The target was a bacterial DUF6883 domain-containing protein: MRIRPDATISRDKLVKYLLVSRPWDDKSVFLSRAGYTLANPDDLEHAIRELAASVGASEDARNEYGVFWRVEGELVGPLARLAVELIWMRRQINERFPFVALKPRRVPKKPAKPGDSHVA

The starting antibody Fv, numbered sequentially along each chain, was: VH: QVQLVQSGAEVKKPGASVKVSCKASGYTFTEYFMVWVRQAPGQGLEWMGDLLPYNGLTFYSENFKGRVTMTRDTSTSTVYMELSSLRSEDTAVYYCARLGNGLEWNLHWGQGTLVTVSS VL: DIQMTQSPSSLSASVGDRVTITCQASQDIDDDLSWYQQKPGKAPKLLIYYADYLEDGVPSRFSGSGSGQDYTLTISSLQPEDFATYYCLQLFSIPETFGQGTKLEIK

Backbone model:
């Protein structure tokens, strides 16, 4: 399943959610590592759209209003690449695919050295 | 369970300022934008702006930019909206509303504050 | 700026009638549309968000539908307590904008 390359994304979700510093679930620090800030929301929108169009989606969850689909991959930003999951919802009422959320994706890396006290 | 309790009605003269308070409870105050909307008598609803209590980030309507200032006090879970240089057409009920997160991208409203501007 | 146009501006209906109210956006708002009920002297109350999600505690006779630029609020069997003004709101982009309202009068 594939998201259209010209899909629109709520501007408010970019500028009032993803790119805003928060006490919990703060994606703005993560996104800033790739150069995404409130100064360039269009760059983030473009990167999200390009990723969603380039890879297939897999089913994530369901409710009575539709089916959530996950797109996994890398956002290619001005400063770096970010491993992400994009969450989209296939709407039961109209079959559209609005963007719902972006999650940082943990990419397996080399294990921490023995004796490293870092947890979680 | 979201509760927003606003300050009482006010009567002002043209040229004065008014400061309306909105005290929040039933949710984590710092995590959600607070929105201000007004309604003139017999009119529809008009967005004035938003504030995020966590860091004070604001978005103001161009129709009110320069006359409206939104602030917060995190120790009392209260947001303030101050409108300056009042005119008779600013007579309205002023509402605060909490903007949700995620799919709950919606408003939960306070009771409203009537501000009357008359000579 | 996204303009939200509601239709009709007012209507009268009888208890038990099916009522529909429409809201048209000047551009695609991608289901980012909510519906509010306002009774005289009261604050608006959330009914429907994200085009069709029913708010907890709202009667199931209320439903939402639509896509893109065109959205509809439906009351399947009108009750006396449904006398109110109804507003749609887009939260797709700043400035946030409401429809002009639909006044529902019960005969």
């Amino acid at each position: 399943m594939r998201i259209r390359p010209d899909a629109t994304i709520s501007r408010d979700k970019l500028v009032k959610y993803l790119l805003v510093s928060r006490p919990w679930d703060d994606k703005s620090v993560f996104l800033s590592r790739a150069g995404y800030t409130l100064a360039n929301p269009d760059d983030l929108e473009h990167a999200i759209r390009e990723l969603a169009a380039s890879v297939g989606a897999s089913e994530d969850a369901r409710n009575e209003y539709g089916v959530f689909w996950r797109v996994e991959g890398e956002l290619v930003g001005p400063l770096a690449r970010l491993a992400v999951e994009l969450i989209w919802m296939r709407r039961q009422i109209n079959e559209r695919f609005p963007f719902v959320a972006l999650k940082p994706r943990r990419v397996p890396k080399k294990p921490a050295k023995p004796g490293d006290s870092h947890v979680a | 369970q979201v509760q927003l309790v606003q300050s009482g009605a006010e009567v002002k003269k043209p040229g004065a300022s008014v400061k309306v308070s909105c005290k929040a409870s039933g949710y984590t105050f710092t995590e959600y934008f607070m929105v201000w909307v007004r309604q003139a008598p017999g009119q529809g609803l008009e967005w004035m702006g938003d504030l995020l209590p966590y860091n004070g980030l604001t978005f103001y309507s161009e129709n009110f930019k320069g006359r409206v200032t939104m602030t917060r006090d995190t120790s009392t879970s209260t947001v303030y909206m101050e409108l300056s240089s009042l005119r008779s057409e600013d007579t309205a009920v002023y509402y605060c509303a909490r903007l949700g997160n995620g799919l709950e991208w919606n408003l939960h409203w306070g009771q409203g504050t009537l501000v009357t501007v008359s000579s | 700026d996204i303009q939200m146009t509601q239709s009709p501006s007012s209507l009268s209906a009888s208890v038990g009638d099916r009522v529909t109210i429409t809201c048209q956006a000047s551009q695609d708002i991608d289901d980012d549309l909510s519906w509010y009920q306002q009774k005289p002297g009261k604050a608006p109350k959330l009914l429907i968000y994200y085009a069709d999600y029913l708010e907890d505690g709202v009667p199931s006779r209320f439903s939402g539908s639509g896509s893109g630029q065109d959205y509809t609020l439906t009351i399947s069997s009108l009750q006396p307590e449904d006398f109110a003004t109804y507003y749609c709101l887009q939260l797709f982009s700043i400035p946030e904008t409401f429809g002009q309202g639909t006044k529902l009068e019960i005969k």

All structures, and the effect of every edit, were inferred from computational predictions rather than measured.

The first trial, heavy-chain Asn101Gln, left predicted affinity about the same. This CDR-H3 asparagine hydrogen-bonded to target Arg22, and so did the glutamine. The longer amide apparently offered nothing extra, so the starting design remained the parent, the best design so far and the basis for the next edit.

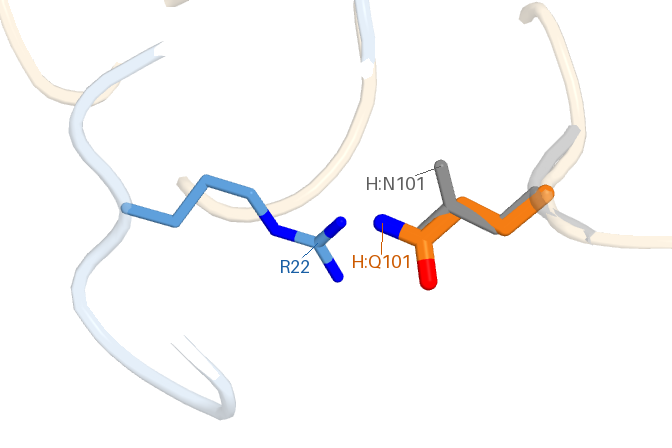
Heavy-chain Asn101Gln beside target Arg22, with the old side chain in gray, the new one in orange and the target in blue. Each close-up shows one of several predicted models, with close polar atoms joined by dashes; only those that persist from model to model count as bonds in the text.

With heavy-chain Glu31Met, in CDR-H1, predicted affinity increased. The glutamate had rested against target Trp24 and hydrogen-bonded through its backbone to target Arg22. Methionine kept both contacts and added packing against target Arg22 and Pro23, while heavy-chain Leu52 gained contact with target Val20. A flexible, nonpolar side chain probably suited the proline and tryptophan rings better than a charged one. This design became the parent.

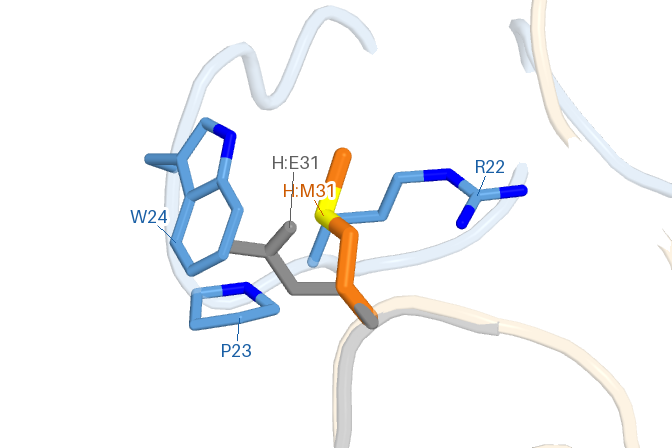
Heavy-chain Glu31Met with target Arg22, Pro23 and Trp24.

Next came heavy-chain Trp105Ile with light-chain Asp52Trp/Leu54Phe, and predicted affinity decreased sharply. In the parent, heavy-chain Trp105 lay against target Asp12 and Lys16. Light-chain Asp52 formed a salt bridge with target Arg91 and touched target Tyr65 and Ile93, while the backbone of light-chain Leu54 hydrogen-bonded to that tyrosine. The variant could not be placed reliably on the target. Losing the heavy-chain ring or the salt bridge may have mattered, but the edits' effects could not be separated.

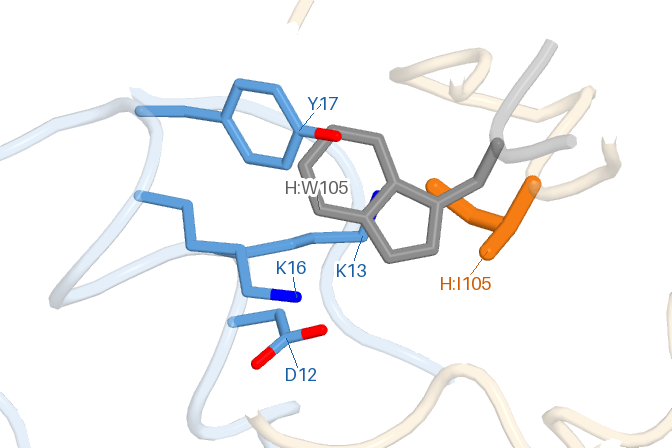
Heavy-chain Trp105Ile with target Asp12, Lys13, Lys16 and Tyr17.

Heavy-chain Asn55Asp made no appreciable difference to predicted affinity, and the parent stood. Both side chains only grazed target Ser21 from CDR-H2, so the new charge seemed to have little to act on.

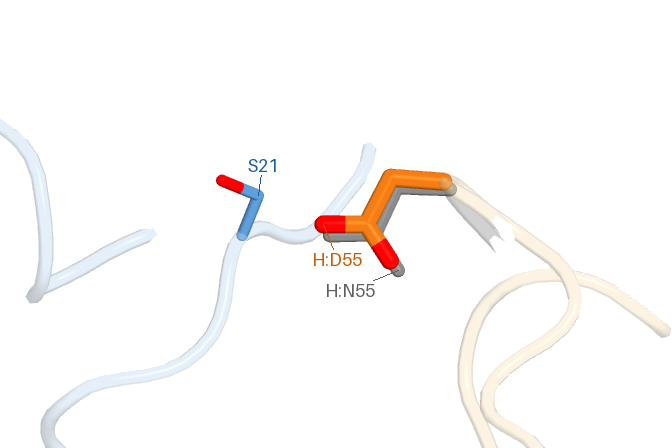
Heavy-chain Asn55Asp beside target Ser21.

The combination of heavy-chain Leu52Asn/Asn55Asp/Asn106Gly increased predicted affinity. At heavy-chain position 52, packing against target Val20 gave way to a hydrogen bond with the backbone of target Ser21, and heavy-chain Asp55 now settled against that serine. Heavy-chain position 106 had no lasting target contact before or after, and heavy-chain Met31 lost its backbone bond to target Arg22. A better polar fit around the serine was plausible, though glycine could also have altered CDR-H3 indirectly. Asn55Asp alone had been neutral, and no single edit could take the credit. All three were carried forward.

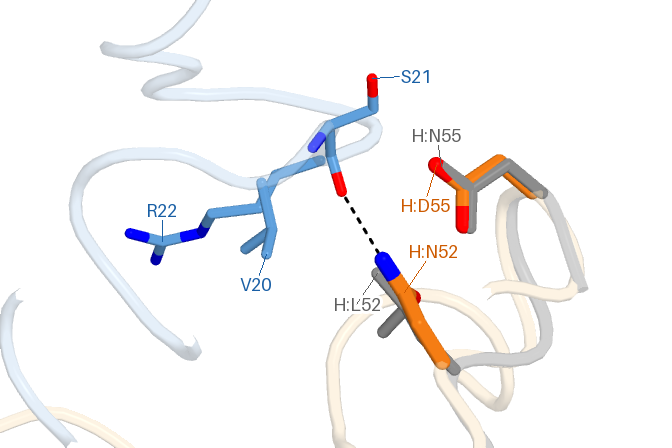
Heavy-chain Leu52Asn/Asn55Asp with target Val20, Ser21 and Arg22.

Light-chain Glu96Lys, in CDR-L3, brought a large decrease in predicted affinity. The glutamate had sat near the like charge of target Asp12, but had also formed a salt bridge with target Lys16. No dependable arrangement of the complex emerged with lysine. Repulsion from target Lys16 probably outweighed any attraction to the aspartate.

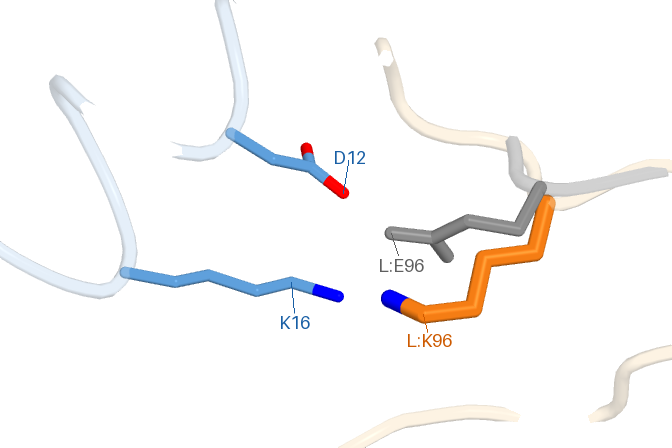
Light-chain Glu96Lys laid onto the parent's pose, with target Asp12 and Lys16.

Predicted affinity decreased steeply with heavy-chain Leu103Asp. The CDR-H3 leucine had nestled against target Phe68 and Val100. The variant was modelled in a different pose, with the aspartate making a salt bridge to target Arg81 and a hydrogen bond to that residue's backbone. Burying a charge against the original hydrophobic patch was presumably too costly.

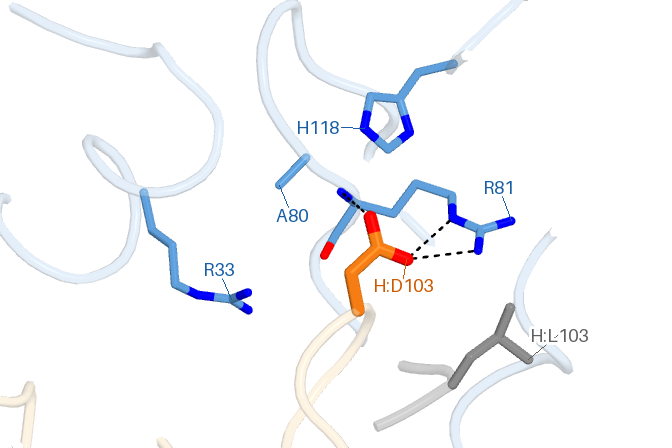
Heavy-chain Leu103Asp with the parent laid onto the new pose, near target Arg33, Ala80, Arg81 and His118.

Light-chain Asp32Glu, in CDR-L1, decreased predicted affinity. Either acid hydrogen-bonded to target Ser10, but with glutamate, light-chain Phe92 lost its backbone bond to that serine and heavy-chain Trp105 lost its packing against target Lys16. The extra methylene seemed to preserve its own residue's contact at the expense of its neighbors.

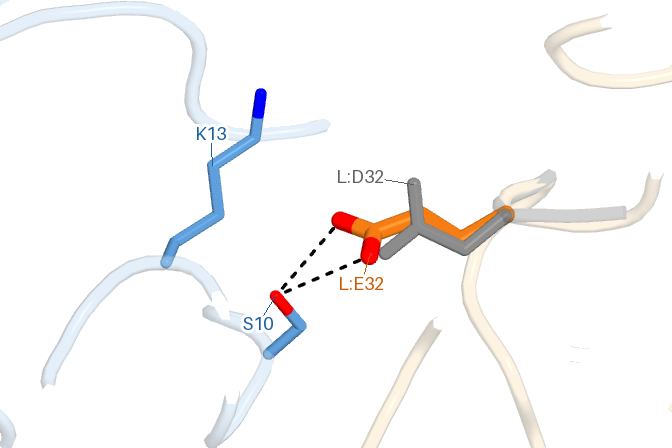
Light-chain Asp32Glu with target Ser10 and Lys13.

The next trial joined light-chain Asp28Thr/Tyr50Glu/Asp52Tyr, and predicted affinity decreased greatly. Light-chain Glu50 gained salt bridges to target Lys13 and Arg91 but gave up the tyrosine's packing against target Arg91 and Pro98. Light-chain positions 28 and 52 lost their salt bridges to target Arg96 and Arg91, respectively, although the new tyrosine hydrogen-bonded to target Asn94. Heavy-chain Leu103 and Trp105 also lost some packing. The new polar contacts apparently could not repay these combined losses.

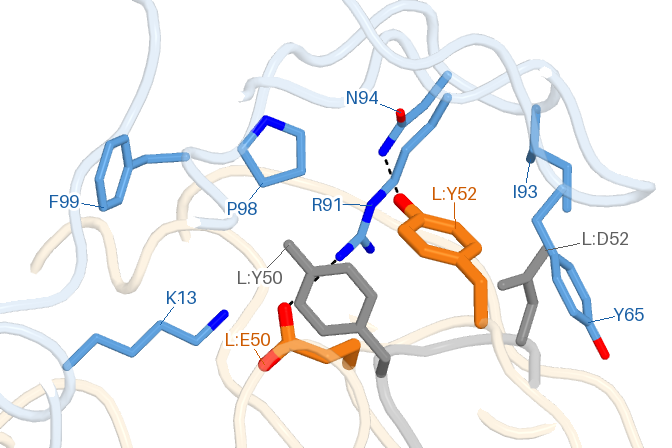
Light-chain Tyr50Glu/Asp52Tyr among target residues including Lys13, Tyr65, Arg91, Asn94 and Pro98.

Light-chain Asp30Gly produced an increase in predicted affinity. The CDR-L1 aspartate had formed a salt bridge with target Arg96 and leaned on target Thr8 and Pro98, whereas glycine only brushed the latter two. Light-chain Phe92 also lost contact with target Thr8. The contacts did not explain the gain; glycine may have relaxed the loop or eased repulsion among its clustered aspartates. This variant became the parent.

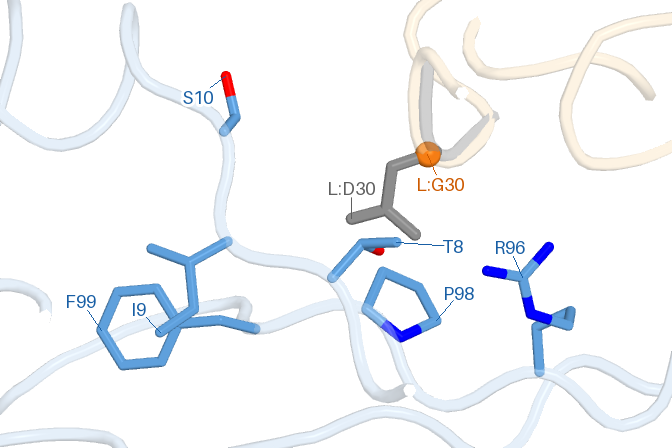
Light-chain Asp30Gly among target residues including Thr8, Arg96 and Pro98.

After light-chain Tyr53Arg, in CDR-L2, predicted affinity decreased. Arginine still lay against target Tyr65 but lacked the tyrosine's hydrogen bond to target Asn63. Elsewhere, light-chain Tyr50 gained contact with target Met89, and heavy-chain Leu103 slipped off target Val100. The missing bond, and perhaps a positive charge near target Arg91, could account for the result.

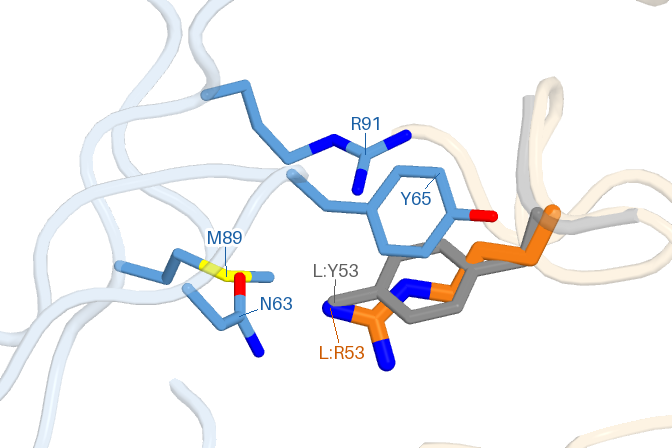
Light-chain Tyr53Arg with target Asn63, Tyr65, Met89 and Arg91.

Predicted affinity held roughly steady with light-chain Asp31Phe. The aspartate's salt bridge to target Arg91 and hydrogen bond to target Asn94 were replaced by ring packing against target Arg91, Ile93, Asn94, Arg96 and Pro98. A framework hydrogen bond to target Asn94 also moved from light-chain Gly66 to Ser67. Broad packing seemed an even trade for the polar contacts, and the parent was retained.

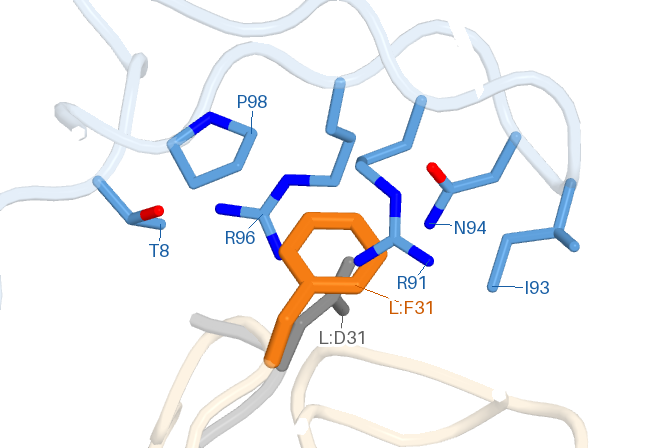
Light-chain Asp31Phe with target Thr8, Arg91, Ile93, Asn94, Arg96 and Pro98.

Heavy-chain Phe59Asn together with light-chain Asp32Lys/Tyr53Trp decreased predicted affinity by a wide margin. In the parent, heavy-chain Phe59 covered target Val15 and Lys16, while light-chain Asp32 and Tyr53 hydrogen-bonded to target Ser10 and Asn63, respectively. The variant's placement was too uncertain to interpret. Both light-chain positions had already proved sensitive to other substitutions, but any of the three edits could have contributed.

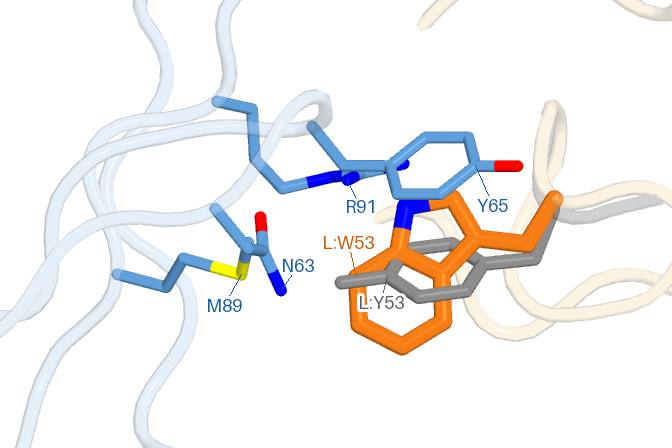
Light-chain Tyr53Trp laid onto the parent's pose, with target Asn63, Tyr65, Met89 and Arg91.

Light-chain Ile94Pro, in CDR-L3, led to a large decrease in predicted affinity. Isoleucine had touched target Lys16 and hydrogen-bonded through its backbone to target Asp12, and the variant yielded no trustworthy complex. Proline has no backbone amide hydrogen and restricts loop shape, so it may have broken that bond and disturbed the neighboring ones.

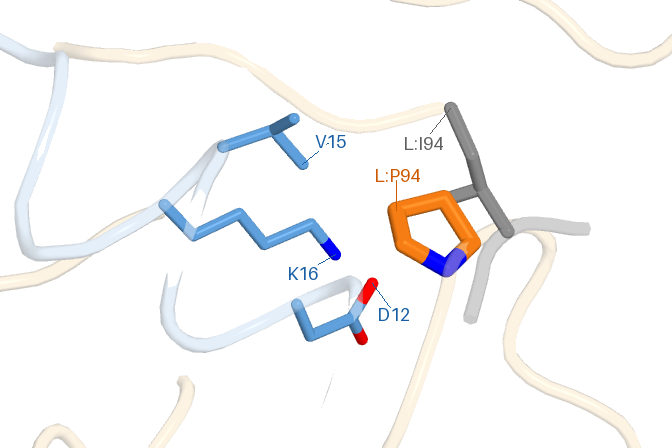
Light-chain Ile94Pro laid onto the parent's pose, with target Asp12, Val15 and Lys16.

With heavy-chain Met31Phe, predicted affinity was essentially unchanged. Phenylalanine lay against target Pro23 and Trp24 just as methionine had, suggesting that this patch accepted nonpolar side chains of different shapes. Methionine stayed.

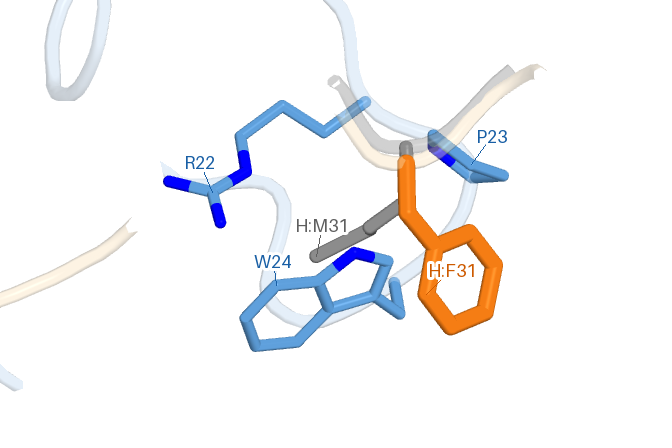
Heavy-chain Met31Phe with target Arg22, Pro23 and Trp24.

The best design overall carried heavy-chain Glu31Met/Leu52Asn/Asn55Asp/Asn106Gly and light-chain Asp30Gly, and its predicted affinity was far above that of the start. Its sequence was: VH: QVQLVQSGAEVKKPGASVKVSCKASGYTFTMYFMVWVRQAPGQGLEWMGDLNPYDGLTFYSENFKGRVTMTRDTSTSTVYMELSSLRSEDTAVYYCARLGNGLEWGLHWGQGTLVTVSS VL: DIQMTQSPSSLSASVGDRVTITCQASQDIGDDLSWYQQKPGKAPKLLIYYADYLEDGVPSRFSGSGSGQDYTLTISSLQPEDFATYYCLQLFSIPETFGQGTKLEIK

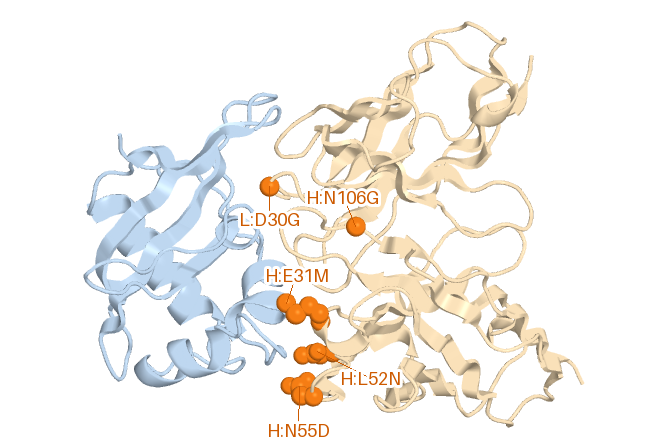
The final complex, with the target in pale blue, the binder in pale orange and side chains that differ from the start as orange spheres.

On the heavy chain, the predictions favored nonpolar side chains on the target's nonpolar patches: methionine or phenylalanine at position 31 against target Pro23 and Trp24, and leucine at 103 against target Phe68 and Val100. Polar heavy-chain Asn52 and Asp55 beside target Ser21 were favored as a set with heavy-chain Gly106. Target Lys16 appeared to anchor the modelled interface, paired with the acids heavy-chain Asp50 and light-chain Glu96 and flanked by the rings of heavy-chain Phe33, Phe59 and Trp105.

On the light chain, the predictions favored the short Asp32 at target Ser10, Tyr53 at target Asn63 and Tyr65, and a CDR-L3 backbone free to hydrogen-bond along target Ser10 to Asp12. Light-chain Asp28, Tyr50 and Asp52 met target Arg96 or Arg91, though they were only tested in combinations. Not every salt bridge was needed, since light-chain position 30 did better as glycine and 31 tolerated phenylalanine. The changes to avoid, by these predictions, were a charge on the target's Phe68 patch, a positive side chain facing its Lys16, extra length at light-chain position 32, arginine at light-chain 53 and proline at light-chain 94.